Scientist: This site on a betaproteobacterial thioesterase has a distinctive serine, perched just before a helix begins. We have the target and a 73-residue minibinder.

Target: MSDAIFTQSVEVRWADLDANQHMRHSAYADLCTHARLGWLSHHGFAGQDFARLGLGPVLFQESTDYFREVHLGERLEISLRLEAATPDYGRWKIRQDMHKADGSLAATHRVYGAWLNLAERKLAPPSAGLMAIFASLARVDFSSLPQPQYQ

Starting binder: SLRYDFSDFSGSPAARRLKAWYEAFLAMVERNKDELSPETIEKYKEQLIEEAEEMAPDDPEAVELLKEGLEEI

Backbone model:
């Protein structure tokens, strides 16, 4: 098993700021979404692949804990780690820590999600490939979720 | 804990992803063997092979190595 933590480096841009010259609260979630999509794309799951599979990720919940303000031109390192999953990875919780260049923690973003069958608009299991890449994520405070039943 | 050594495999970026898929699948099975039936595991093997064939059409050797590794699980 790889111990490597997937990270995405992003630069804070003017569009990410509020009127006080600090990163907007919504920008944290937007950058974290960008990092998750980058991770999926890196492993062969971009938009066309989801269309071919007939699946898409959906979120039930997301939250952000803010610890330090972030300013224009700063770089953030955004990590992805698995905090929880069902045995088949049909439900999952991902924790994303956003660190400044000096290593300090600026924010922690969490998502709770699942997979949607796009044609039927019903929750569905992941593909075997999606299951595999979720299993490859480094873990943090990991807990098991009960296996879902699909209809 | 890997059953196959992919160290000599020098394929495309997709081939490197197939090696990572195998490693992750093995770990998933070992972590969840008490929760997943053997029938479910075999179904997932078949699905992984089909996805690999779609993802790496130009690297049949990598797909064959994946198949061989999955047979040992």
């Amino acid at each position: 098993m790889s111990d490597a933590i997937f990270t995405q480096s992003v630069e804070v841009r003017w569009a990410d700021l509020d009127a006080n010259q600090h990163m907007r609260h919504s920008a944290y979630a937007d950058l974290c979404t960008h990092a998750r999509l980058g991770w999926l794309s890196h492993h062969g799951f971009a938009g066309q692949d989801f269309a071919r599979l007939g699946l898409g990720p959906v979120l039930f919940q997301e939250s952000t804990d803010y610890f330090r303000e972030v300013h224009l031109g700063e770089r953030l390192e955004i990590s992805l780690r698995l905090e929880a999953a069902t045995p088949d990875y049909g439900r999952w919780k991902i924790r994303q820590d956003m660190h400044k260049a000096d290593g300090s923690l600026a924010a922690t973003h969490r998502v709770y999600g699942a997979w949607l069958n796009l044609a039927e608009r019903k929750l569905a299991p992941p593909s075997a490939g999606l299951m595999a890449i979720f299993a490859s994520l480094a873990r943090v405070d990991f807990s098991s979720l009960p296996q879902p039943q699909y209809q | 804990s890997l059953r196959y050594d992919f160290s000599d495999f020098s394929g495309s970026p997709a081939a490197r992803r197939l090696k990572a898929w195998y490693e992750a699948f093995l770990a998933m099975v070992e972590r969840n063997k008490d929760e997943l039936s053997p029938e479910t595991i075999e179904k997932y093997k078949e699905q992984l092979i089909e996805e690999a064939e779609e993802m790496a059409p130009d690297d049949p050797e990598a797909v064959e190595l994946l198949k061989e590794g999955l047979e040992e699980i």

Colleague: That is the target's Ser127. All structures and binding changes here are computed, and none is confirmed by measurement.

Scientist: What does A24T+E54K do to binding?

Colleague: It is predicted to weaken it. The binder's Ala24 rests against target Ala132 and Ser136, while its Glu54 grazes target Arg52. Threonine may crowd the first spot and lysine may repel the arginine, but the variant has no reliable pose to check.

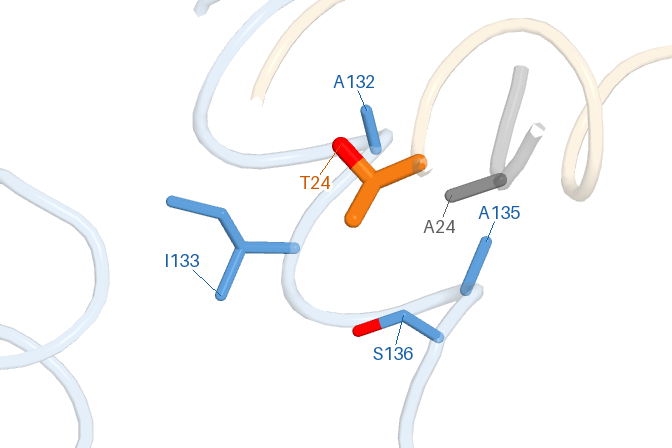
A24T near target Ala132 and Ser136, with the old side chain gray, the new one orange and target residues blue. Each close-up shows one of several predicted models, with close polar atoms joined by dashes; a bond that most other predictions lack is treated as absent in the text.

Scientist: How does binding shift with F25L+E51Y?

Colleague: Downward, in the prediction, with no dependable pose. The binder's Phe25 only brushes target Ala132, but its Glu51 hydrogen-bonds to target Ser127 and the backbone of Ala128 and Gly129. A carboxylate suits the exposed NH groups at a helix start, and tyrosine probably cannot replace it.

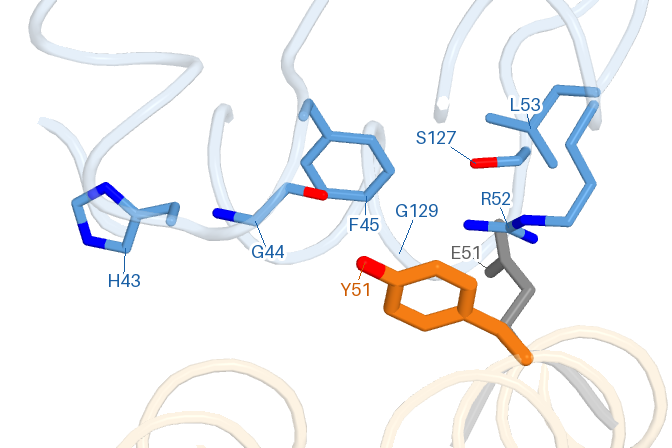
E51Y near target Ser127 and Gly129, overlaid on the parent's pose.

Scientist: How does F25N+A27R+R31W+Y44F compare with the parent sequence?

Colleague: Its predicted affinity falls short. In the parent, Ala27 touches target Met1, Arg31 hydrogen-bonds to the target's Ala135 backbone, and Tyr44 lies against target Met131. With four mutations and no trustworthy pose, I cannot single out a cause.

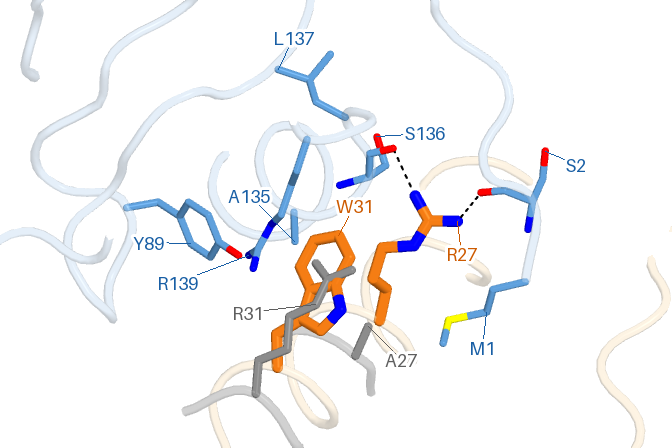
R31W and A27R near target Met1, Ala135 and Arg139.

Scientist: Is R17S+E51R bad news?

Colleague: Yes, predicted binding suffers, and placement becomes uncertain. Serine shortens the binder's Arg17, which leans on target Gly44. Arginine at binder position 51 puts a positive charge where the helix start should prefer a negative one.

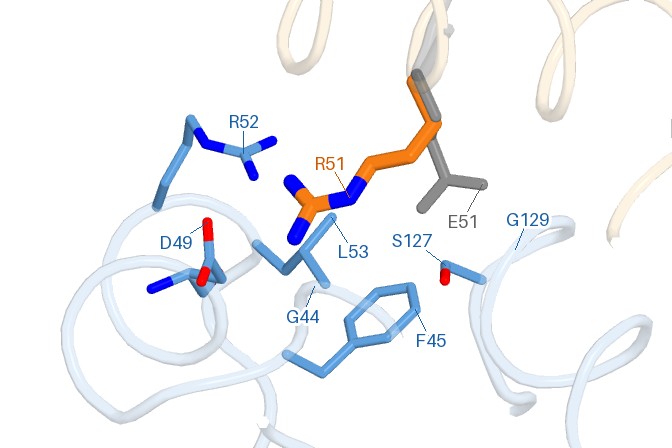
E51R near target Ser127 and Gly129, overlaid on the parent's pose.

Scientist: What does R17E+E23L+Y44E+E51P do?

Colleague: It weakens modelled binding, leaving no convincing pose. The binder's Glu23 has no steady contact to lose. However, Y44E puts charge beside the target's nonpolar Met131, and proline removes the Glu51 carboxylate and may distort the binder's second helix.

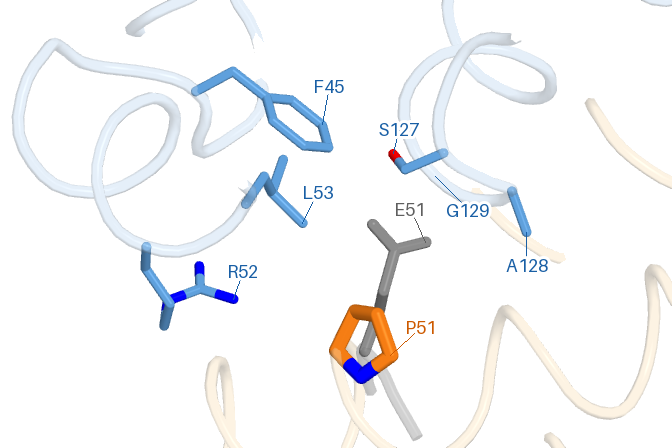
E51P near target Ser127, Ala128 and Gly129, overlaid on the parent's pose.

Scientist: Which way does R17P+A27L+R31M+E51R move binding?

Colleague: The prediction moves down, without a settled pose. Neither new side chain at binder positions 31 and 51 can reproduce the old hydrogen bonds, and proline may strain the binder's first helix.

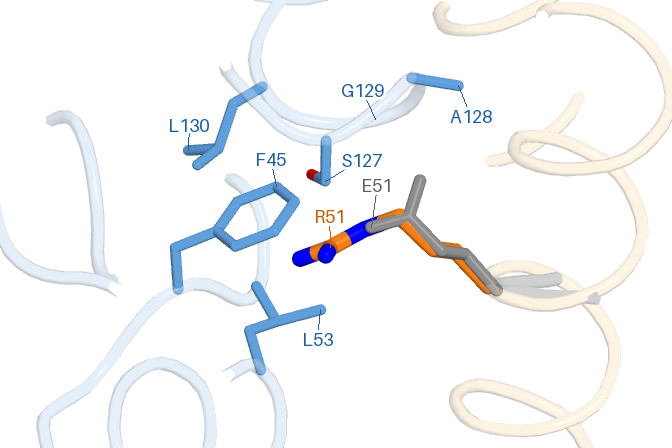
E51R near target Ser127, Ala128 and Gly129, overlaid on the parent's pose.

Scientist: How does R31A+E35A+E51Q+E54A measure up?

Colleague: Below the parent in predicted affinity, and the pose is unclear. The alanines trim side chains reaching the target's Ala135, Pro87 and Arg52. Glutamine keeps the shape of binder Glu51 without its charge, which may matter, though it is not tested alone.

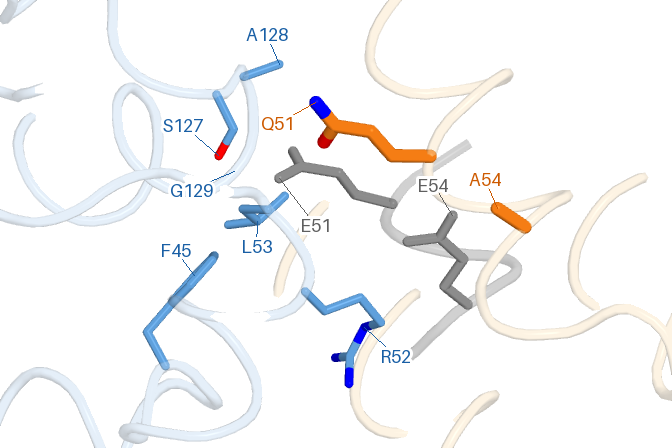
E51Q and E54A near target Arg52, Ser127 and Gly129.

Scientist: Does M28W+R31G+N32Q+E51Q hurt?

Colleague: Yes, in the prediction, which yields no firm pose. The binder's Met28 fits among target Tyr89, Met131 and Ala135, where tryptophan may be too bulky. The Asn32 contact with target Pro87 is also at stake, along with both hydrogen-bonding positions.

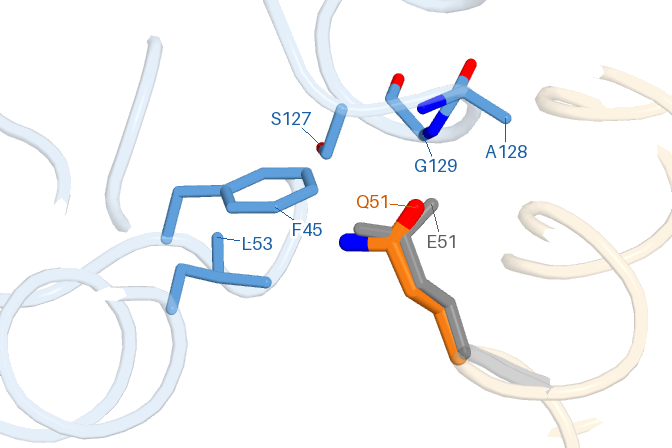
E51Q near target Ser127, Ala128 and Gly129, overlaid on the parent's pose.

Scientist: What is the effect of R17T+A24N?

Colleague: Weaker computed binding, with no reliable placement. Threonine may not reach target Gly44, and asparagine, like threonine earlier, may overfill the space Ala24 occupies against the target helix.

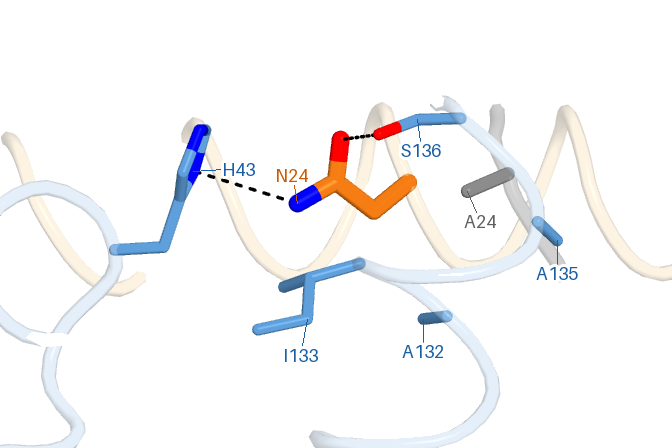
A24N near target Ala132, Ile133 and Ser136.

Scientist: Does binding shift with R31W+L36I?

Colleague: It is predicted to drop, and the pose is unresolved. The binder's Leu36 sits in a loop without steady target contact, so I suspect the loss of Arg31's hydrogen bond to the target backbone, although a loop effect remains possible.

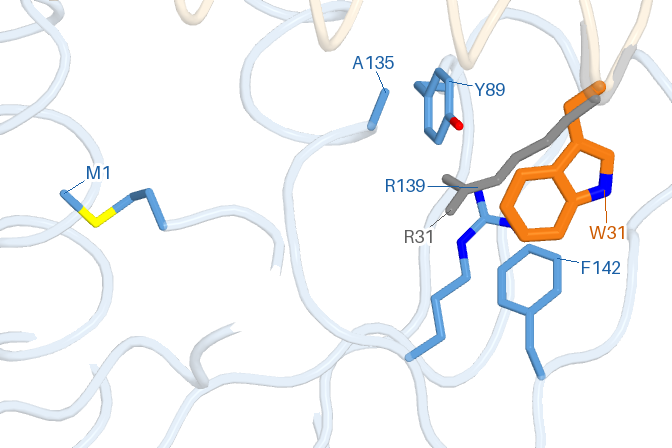
R31W near target Tyr89, Ala135 and Arg139.

Scientist: Where does W21N+M28I+E35F+E51S stand against the parent?

Colleague: It falls short in the prediction, with no credible pose. The binder's Trp21 covers target Phe45 and Gly129, a surface asparagine could hardly fill. Branched isoleucine may fit less well than flexible Met28, and serine is probably too short to replace Glu51.

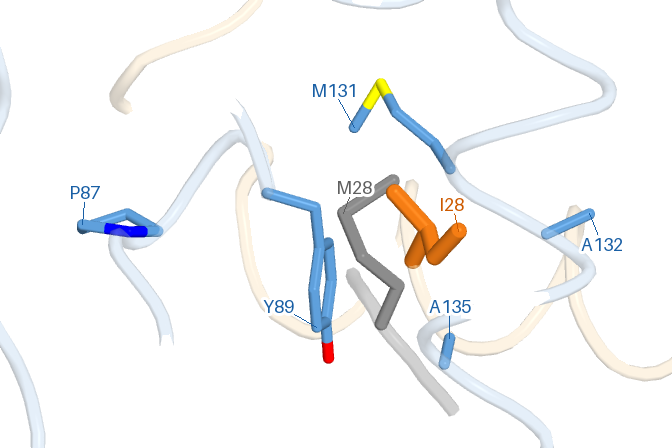
M28I near target Tyr89, Met131 and Ala135.

Scientist: Is R17L+L48Q a setback?

Colleague: Yes, modelled binding suffers and no pose is secure. The binder's Leu48 makes a nonpolar contact with target Ala128, which glutamine may suit poorly, while R17L removes a charge beside target Gly44. Either could be responsible.

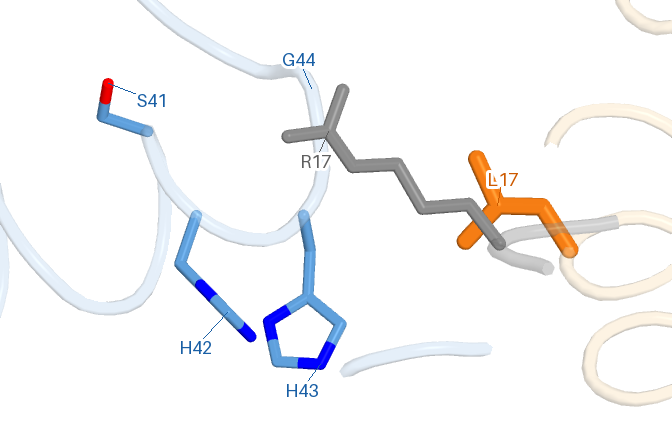
R17L near target His43 and Gly44.

Scientist: What does A27V+R31K+E35I+Q47E do?

Colleague: Nothing notable; predicted binding holds about steady. Binder position 27 moves from target Met1 to Ser136, and Lys31 bonds to the target's Leu137 backbone instead of Ala135. Position 35 loses target Pro87, position 47 still skims Ala128, and Asn32 gains a hydrogen bond to target Tyr89. Gains and losses may cancel, and the starting sequence remains the parent.

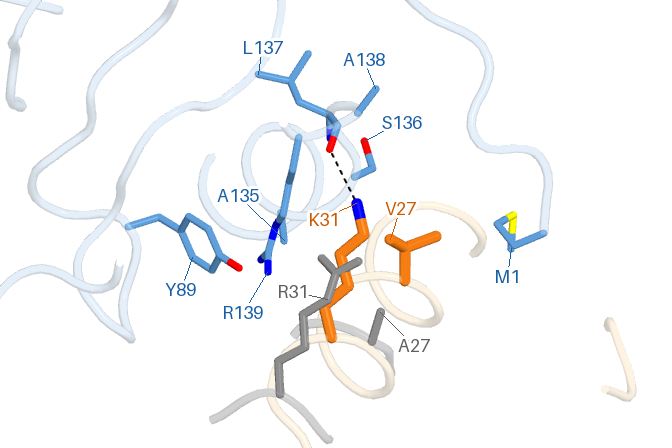
R31K and A27V near target Ser136, Leu137 and Arg139.

Scientist: How does binding shift with K19R+A20S+A27T+R31K?

Colleague: Sharply upward, in the prediction. The binder's Ser20 hydrogen-bonds to target His43, where alanine had no steady contact. Thr27 settles on target Ser136, and Lys31 bonds to the backbone of target Ser136 and Leu137, plausibly suiting the free carbonyls at a helix end. Arg19 makes no steady contact.

The unchanged Arg17 gains a hydrogen bond to target Gly44 and a salt bridge with target Asp49, and Glu54 gains a backbone hydrogen bond with target Arg52. Since R31K also appears in the neutral variant, no single mutation earns the credit. All four enter the parent sequence.

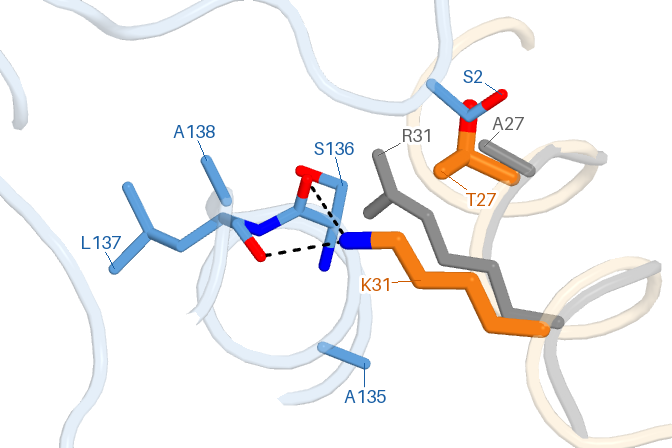
R31K and A27T near target Ser136 and Leu137, with the parent overlaid on the variant's pose.

Scientist: How does R3G+F25Y compare with that parent?

Colleague: Its predicted affinity is far lower. The binder's Arg3 only grazes target Met1, which glycine no longer does, and Tyr25 brushes target Ala132 just as phenylalanine does. Those contacts don't explain the drop. Elsewhere, Arg17 and Glu54 lose their hydrogen bonds and Met55 leaves target Asp49, suggesting the binder sits differently. The parent stays.

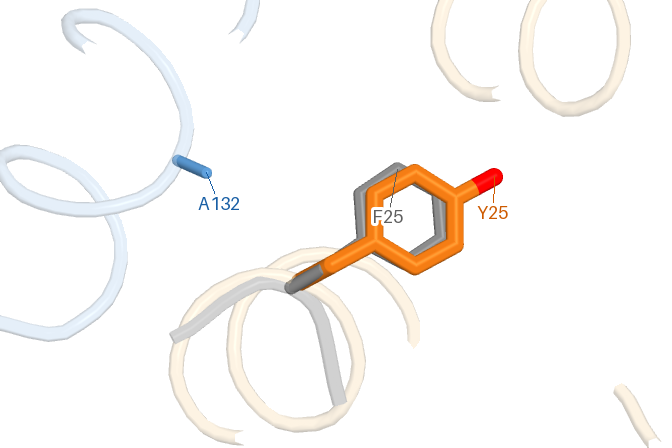
F25Y beside target Ala132.

Scientist: Is N32L+Y44L bad news?

Colleague: No, predicted binding rises. The binder's Leu32 nestles against target Tyr89, which asparagine only skims, and Leu44 keeps the contact with target Met131. Phe25 and Met28 now press on target Ala132, and Lys31 is no longer close to the like charge of target Arg139. Better nonpolar packing is a plausible reason, though neither mutation is isolated. Both are kept.

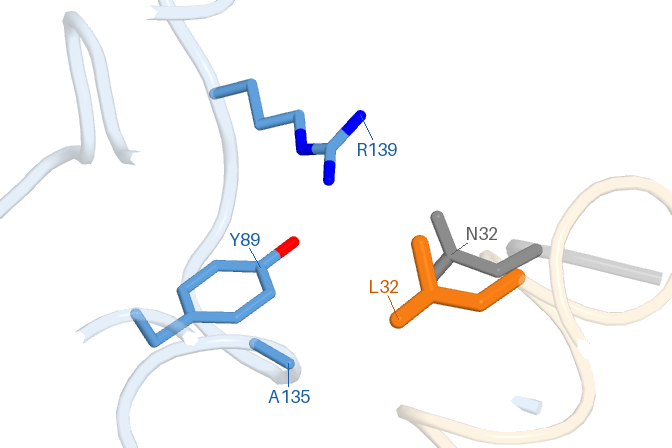
N32L near target Tyr89, Ala135 and Arg139.

Scientist: Which design is best overall?

Colleague: That one, carrying K19R+A20S+A27T+R31K+N32L+Y44L. It has a confidently modelled interface and is predicted to bind far better than the start.

Final binder: SLRYDFSDFSGSPAARRLRSWYEAFLTMVEKLKDELSPETIEKLKEQLIEEAEEMAPDDPEAVELLKEGLEEI

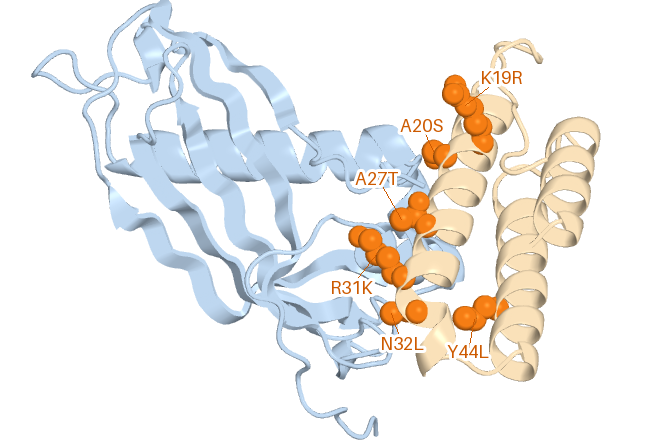
The final complex, with the target pale blue, the binder pale orange and side chains that differ from the start as orange spheres.

Scientist: So what does this target want from a binder?

Colleague: The predictions favor a nonpolar center with charged anchors around it. In the center, the binder's Trp21 covers target Phe45, small Ala24 fits against Ala132 and Ile133, and Phe25 and Met28 press on the same helix. Leucines at binder positions 32, 44 and 48 meet target Tyr89, Met131 and Ala128.

At the edges, the binder's Glu51 caps the helix start at target Ser127, Lys31 holds that helix's far end and pairs with target Asp3, and Arg17 pairs with target Asp49. The binder's small polar Ser20 and Thr27 rest on target His43 and Ser136.

The predictions disfavor replacing binder Glu51 or Arg17, enlarging Ala24, swapping Phe25 or Met28, and removing the positive charge at position 31. Each of those comes with other mutations, so these cautions are inferences from combinations.